The target was the small subunit of molybdopterin converting factor from Bacillota.

Target sequence: MQVEVRVYCGLESFIPGTKFGQAIPVEITENFTGRMLLEKLNIPEKMAFSFMVNGVHKGFDVVLADGDRVSIFPPVGGG

Starting minibinder sequence: SLEERLENNYRSLIRSLFGYEEGEVDDFIEDVVRFFLILAGGDKRLTRRMLLRFMEALKEYEDDPEYAEIVAKALKSAREHYDKLQ

Predicted complex (target, then binder):
């Protein structure tokens, strides 16, 4: 099972080799949560201000499914 | 202000757009609008102002032959979302 992840606004720095706007394929397993995704990508939870699955903002306990589109935005300055 | 802090992010968002395939531009814009709405605490008027500023920043690239086509598509999608935020 696999999800597509995009990160924005400087979060690219947590993922070496990624390009701006690049979809990052990430292998997942059953009961794979957003929190587990952030851990796998080495993105601190505090840096995931907006965590979206298929265009819908979700909490970190969301269970990801095969083919999900994940988008992550950071806090905006001072946050 | 929130709007001032967001100014630092518009160019970074636009750079991300340039990495998209044209068929995925609507998904990008939908996510950006949702991000602005969340930042604005659900305030549609503030979200519309943020989106307008984003569209103004996009227009800086509309005459660049390398990006004109993807920028035109992004502006069209962003305008549609802007008009729905009443």
């Amino acid at each position: 099972m696999q999800v597509e992840v995009r990160v924005y606004c400087g979060l690219e720095s947590f993922i070496p080799g990624t390009k701006f706007g690049q979809a990052i394929p990430v292998e997942i397993t059953e009961n794979f949560t957003g929190r587990m995704l952030l851990e796998k990508l080495n993105i601190p939870e505090k840096m995931a201000f907006s965590f979206m699955v298929n265009g819908v903002h979700k909490g970190f306990d969301v269970v990801l499914a095969d083919g999900d589109r994940v988008s992550i935005f950071p806090p905006v300055g001072g946050g | 202000s929130l709007e001032e802090r967001l100014e630092n992010n518009y160019r970074s968002l636009i750079r991300s757009l340039f990495g998209y395939e044209e068929g995925e531009v609507d998904d990008f814009i939908e996510d950006v609008v949702r991000f602005f709405l969340i930042l604005a605490g659900g305030d549609k008027r503030l979200t519309r102002r943020m989106l307008l500023r984003f569209m103004e920043a996009l227009k800086e690239y509309e005459d660049d032959p390398e990006y004109a086509e993807i920028v035109a598509k992004a502006l069209k999608s962003a305008r549609e979302h802007y008009d729905k935020l009443q």

All structures were computed, and every statement about binding is a prediction from scoring a modeled interface, not a measurement.

## Trial 1: F35Y+R45A

F35Y+R45A was predicted to improve binding and became the parent. In binder helix 2, Y35 kept the phenylalanine's contacts with target F49 and F73 and added a hydrogen bond to the backbone of target P74. Position 45, in helix 3, made no lasting target contact before or after. The new hydroxyl was the likelier source of the gain, although neither edit was tested alone.

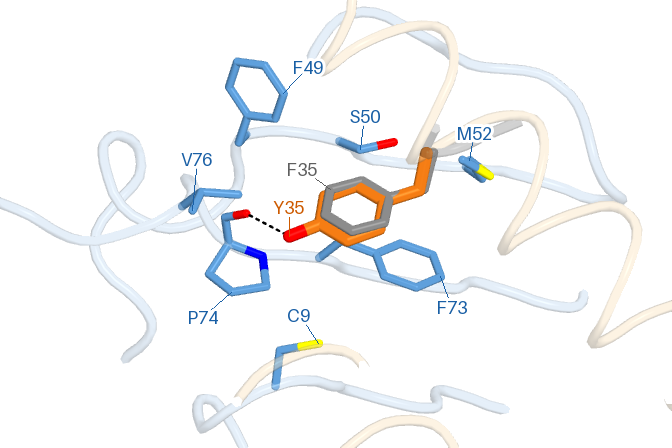
F35Y beside target F49, F73 and P74, with the old side chain gray, the new one orange and target residues blue. The close-ups each come from a single predicted structure, whose polar contacts are dashed; a bond that most other predictions lack is treated as absent in the text.

## Trial 2: S16V+V32W

The calculation strongly disfavored S16V+V32W. In the parent, S16 in helix 1 rested against target Y8, while V32 in helix 2 only grazed target F73. The variant could not be placed reliably on the target, so crowding by the larger side chains remained a conjecture.

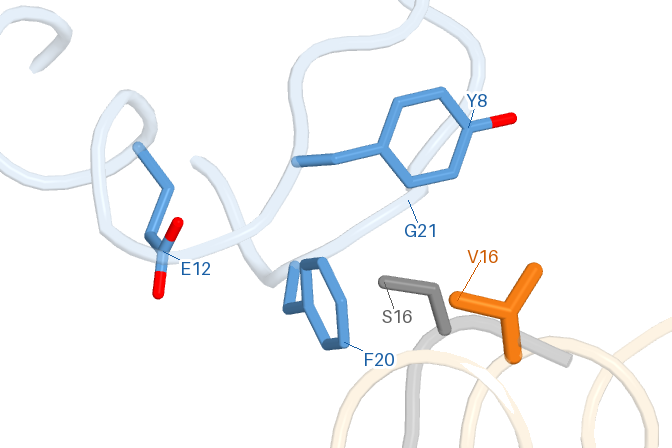
S16V near target Y8 and F20.

## Trial 3: R15Y+Y35D

R15Y+Y35D was expected to reduce affinity greatly, and no dependable binding arrangement emerged. Binder R15, in helix 1, had lain against target F20. Replacing Y35 with a short, charged aspartate beside target F49 and F73 plausibly cost aromatic packing, but the two effects could not be separated.

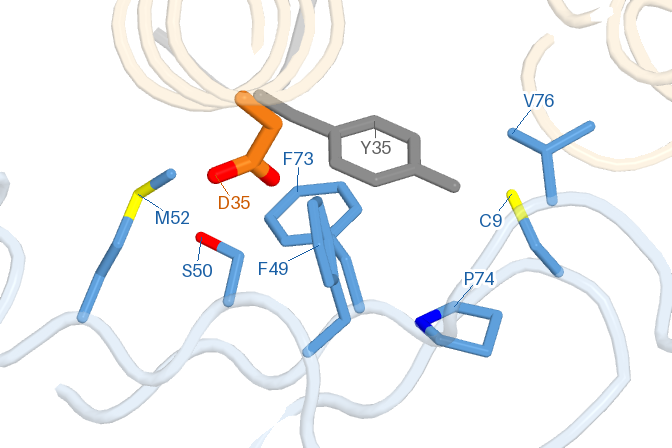
Y35D laid onto the parent's pose, near target F49, F73 and P74.

## Trial 4: R34N+I38L

R34N+I38L, both in helix 2, was superior by the score and was carried forward. N34 retained the arginine's contact with target M52 and added a hydrogen bond to the backbone of target G55. L38 met target F49 and H57, as isoleucine had, and also reached S50. The short amide, the differently branched hydrophobe or both may have fitted this surface more closely.

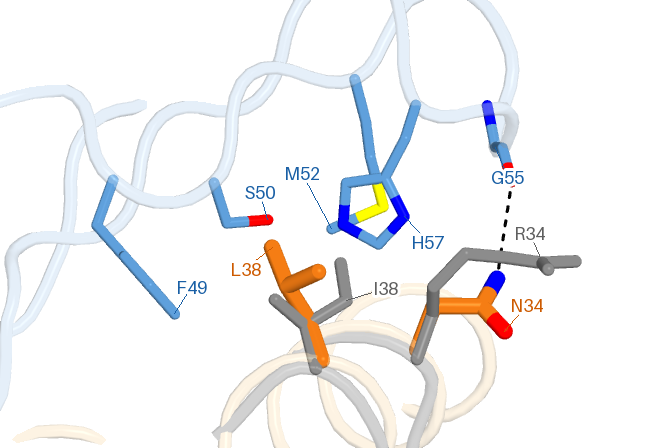
R34N and I38L with target F49, S50, M52, G55 and H57.

## Trial 5: N34Q+Y35L

N34Q+Y35L was predicted to impair binding severely. Q34 stayed against target M52 but exchanged the bond to target G55 for a backbone hydrogen bond with H57. L35 still touched target F49 and F73 but had no hydroxyl for P74, and binder L13 lost contact with target Y8. Hydrophobic contact apparently did not compensate for the disturbed hydrogen bonds.

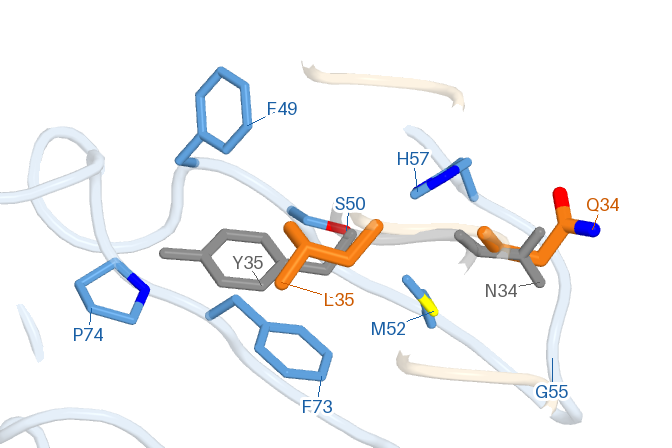
N34Q and Y35L with target F49, G55, H57, F73 and P74.

## Trial 6: E24Y

E24Y was predicted to be harmless but offered no advantage, so the parent stood. The helix 2 glutamate had formed a salt bridge with target R6, whereas tyrosine found no stable partner; elsewhere, binder S12 gained contact with target C9. The bridge therefore seemed dispensable.

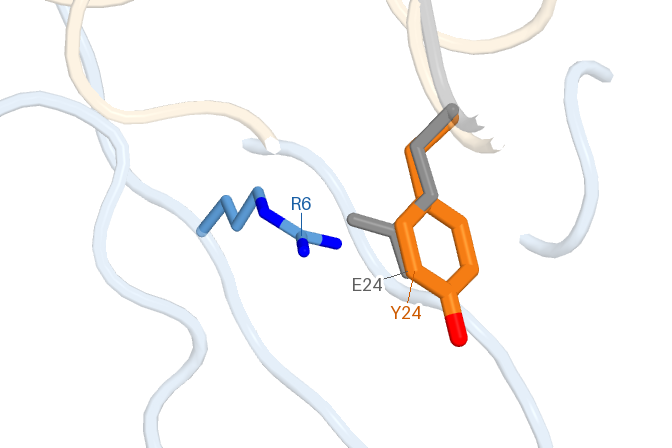
E24Y beside target R6.

## Trial 7: Y20R+Y35M

By the score, Y20R+Y35M was far inferior. In the binder loop, R20 preserved the hydrogen bond to target Y8 but brought a positive charge close to target R6. M35 kept target F73 while losing F49 and the P74 bond. Binder L13 and N34 also parted from target Y8 and M52, respectively. Both repulsion and the missing ring could have contributed.

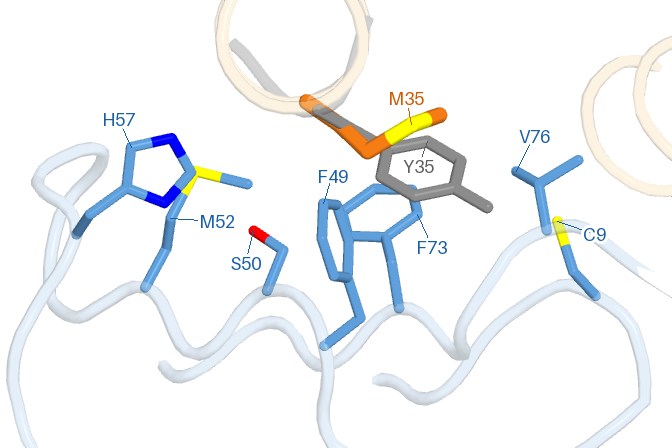
Y35M near target F49, M52 and F73.

## Trial 8: S16W+Y35L

S16W+Y35L was predicted to be very harmful. Where serine had touched target Y8, W16 spread across target R6, V7, Y8, F20 and G21 and hydrogen-bonded to the V7 backbone. L35 again lacked the bond to target P74. The broader contact either failed to offset the loss of tyrosine or carried a cost of its own.

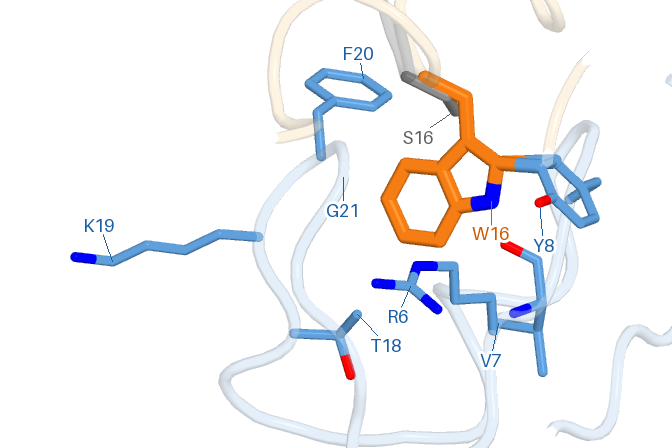
S16W among target R6, V7, Y8, F20 and G21.

## Trial 9: D27E

D27E left predicted affinity essentially unchanged and was not adopted. Either acid at this helix 2 position lay against target R69 and formed a salt bridge with it, suggesting that the flexible arginine accommodated the extra methylene.

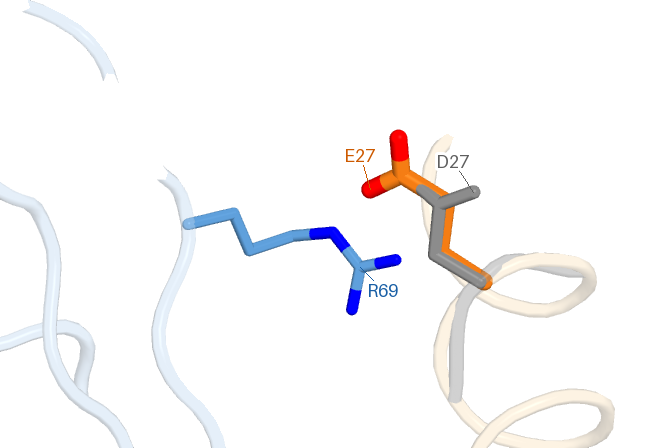
D27E beside target R69.

## Trial 10: S12V+F28L

S12V+F28L was disfavored by the calculation. In helix 1, valine replaced the serine's hydrogen bond to the target C9 backbone with simple packing. In helix 2, F28 had leaned on target Y8, but the smaller leucine only brushed Y8 and R6. Binder Y20 also lost its hydrogen bond to target Y8, and a new bond from binder S16 to target C9 evidently did not make up the difference.

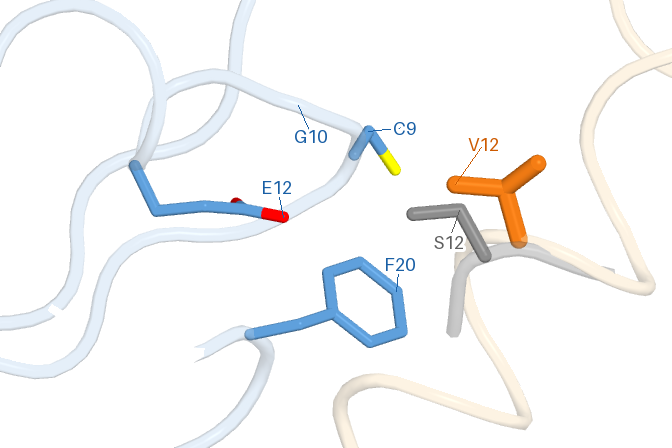
S12V near target C9, G10 and E12.

## Trial 11: R5T+S12R

Reduced affinity was expected for R5T+S12R. T5, in helix 1, maintained the arginine's contacts with target V76 and G77, while R12 touched target C9 without the serine's backbone hydrogen bond. Position 12 may have suited a small polar residue better, although the shortening at position 5 could also have mattered.

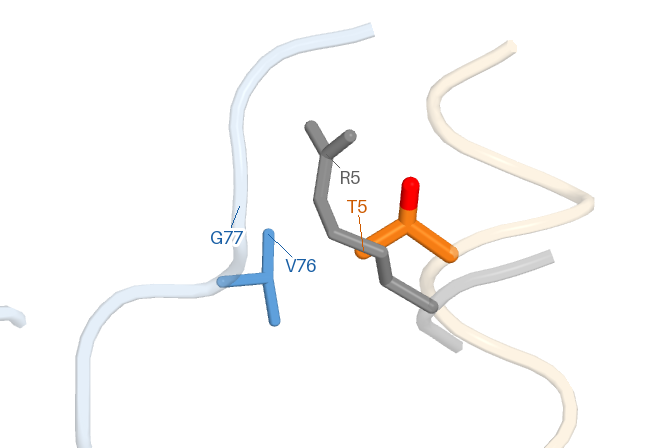
R5T beside target V76 and G77.

## Trial 12: D31N

D31N was neutral by the score, and the parent was retained. In helix 2, the amide preserved contact with target M52 and F73 and the hydrogen bond to target S71, but gave up the salt bridge with target R69. Shape and hydrogen bonding appeared to matter more here than negative charge.

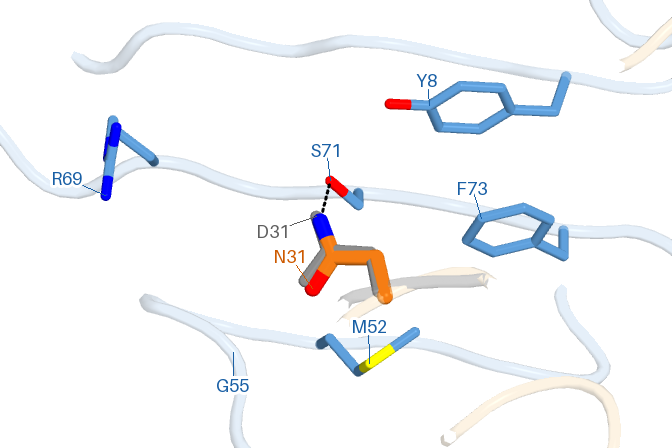
D31N with target M52, R69, S71 and F73.

## Trial 13: Y20F

Y20F was expected to enhance affinity and entered the parent. Without its hydroxyl, the binder loop residue lost the hydrogen bond to target Y8, but its ring now settled against target Y8 and G21 as well as R6. Binder Y35 also gained contact with target S50. Closer packing probably outweighed a hydrogen bond that had to compete with water.

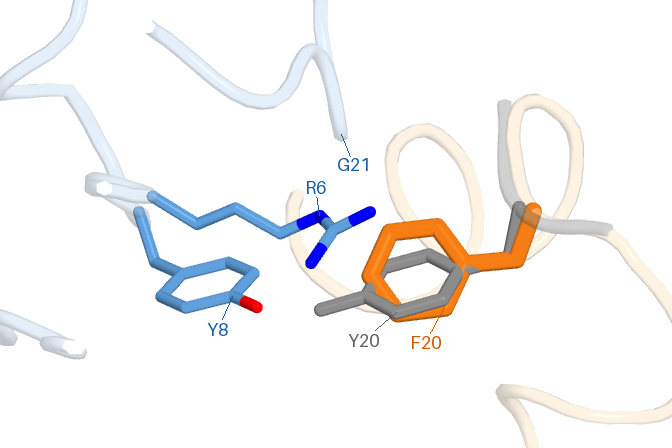
Y20F with target R6, Y8 and G21.

## Trial 14: F20D

The binder edit F20D was neither favored nor disfavored, so phenylalanine stayed. Aspartate lost contact with target Y8 but formed a salt bridge with target R6, while binder E24 lost its own bridge to that arginine. The new charge pairing may have balanced these losses.

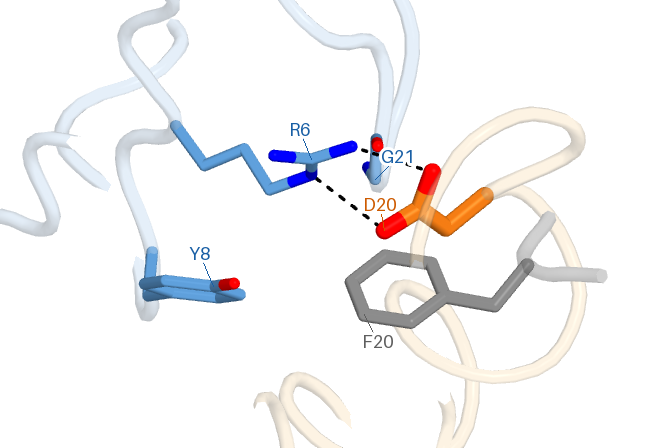
F20D with target R6, Y8 and G21.

## Trial 15: S16T+D31K

S16T+D31K was predicted to impair binding sharply. K31 retained contact with target M52 and F73 and the bond to S71, but faced target R69 with a like charge. T16 reached target F20 in addition to Y8. Meanwhile, binder L13 lost target Y8 and F73, and binder F20 lost target Y8. Since a neutral residue had been tolerated at position 31, repulsion was a plausible cause, though crowding at position 16 was not excluded.

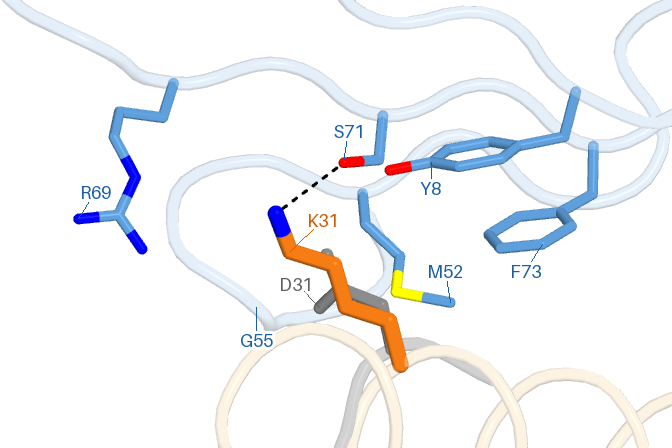
D31K near target M52, R69, S71 and F73.

## Trial 16: S12R+F20W

S12R+F20W was inferior to the parent by the score. R12 lay against target C9, which serine had only skimmed in this parent. W20 kept target R6 and hydrogen-bonded to target Y8, but lost the phenylalanine's packing against Y8 and G21. This resembled the earlier tyrosine arrangement, although the arginine could have shared the cost.

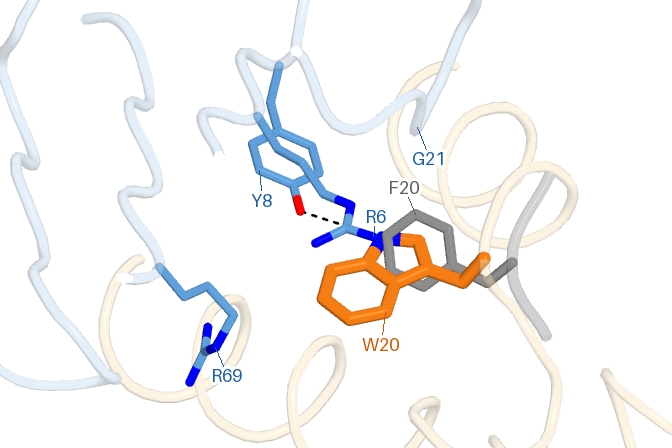
F20W near target R6, Y8 and G21.

## The resulting design

The best design, from trial 13, carried Y20F+R34N+F35Y+I38L+R45A. It was far superior to the start by the score, and its interface was modeled with confidence.

Final sequence: SLEERLENNYRSLIRSLFGFEEGEVDDFIEDVVNYFLLLAGGDKALTRRMLLRFMEALKEYEDDPEYAEIVAKALKSAREHYDKLQ

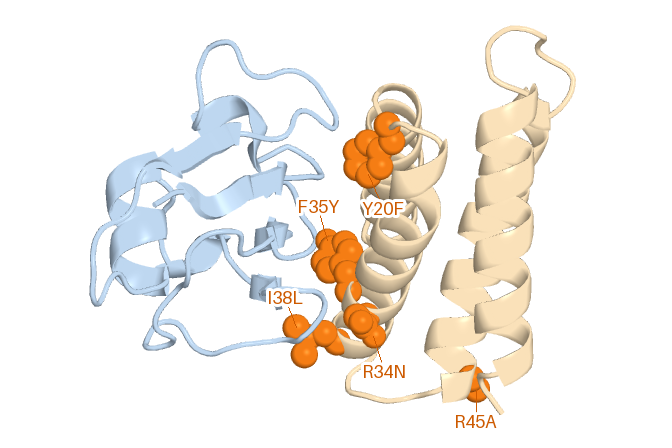
The final complex, with the target pale blue, the binder pale orange and side chains differing from the start as orange spheres.

The predictions favored a hydrophobic binder face supplemented by hydrogen bonds to the target backbone. Tyrosine suited binder position 35, covering target F49 and F73 while bonding to P74; every replacement fared far worse, though always alongside another edit. A short amide at 34 and leucine at 38 were favored as a pair. Around target Y8, the preferred design used binder L13, F20 and F28, with aspartate a comparable alternative at 20. Binder L2, L6 and L39 met target V76 but, like L13, were never varied.

Individual salt bridges seemed less important: binder position 24 tolerated losing its charge, 27 accepted either acid, and 31 accepted aspartate or asparagine. On the evidence of paired edits, the calculations disfavored positive charge facing target R6 or R69, enlargement of binder S12, S16 or V32, and removal of the aromatic rings at binder positions 28 and 35.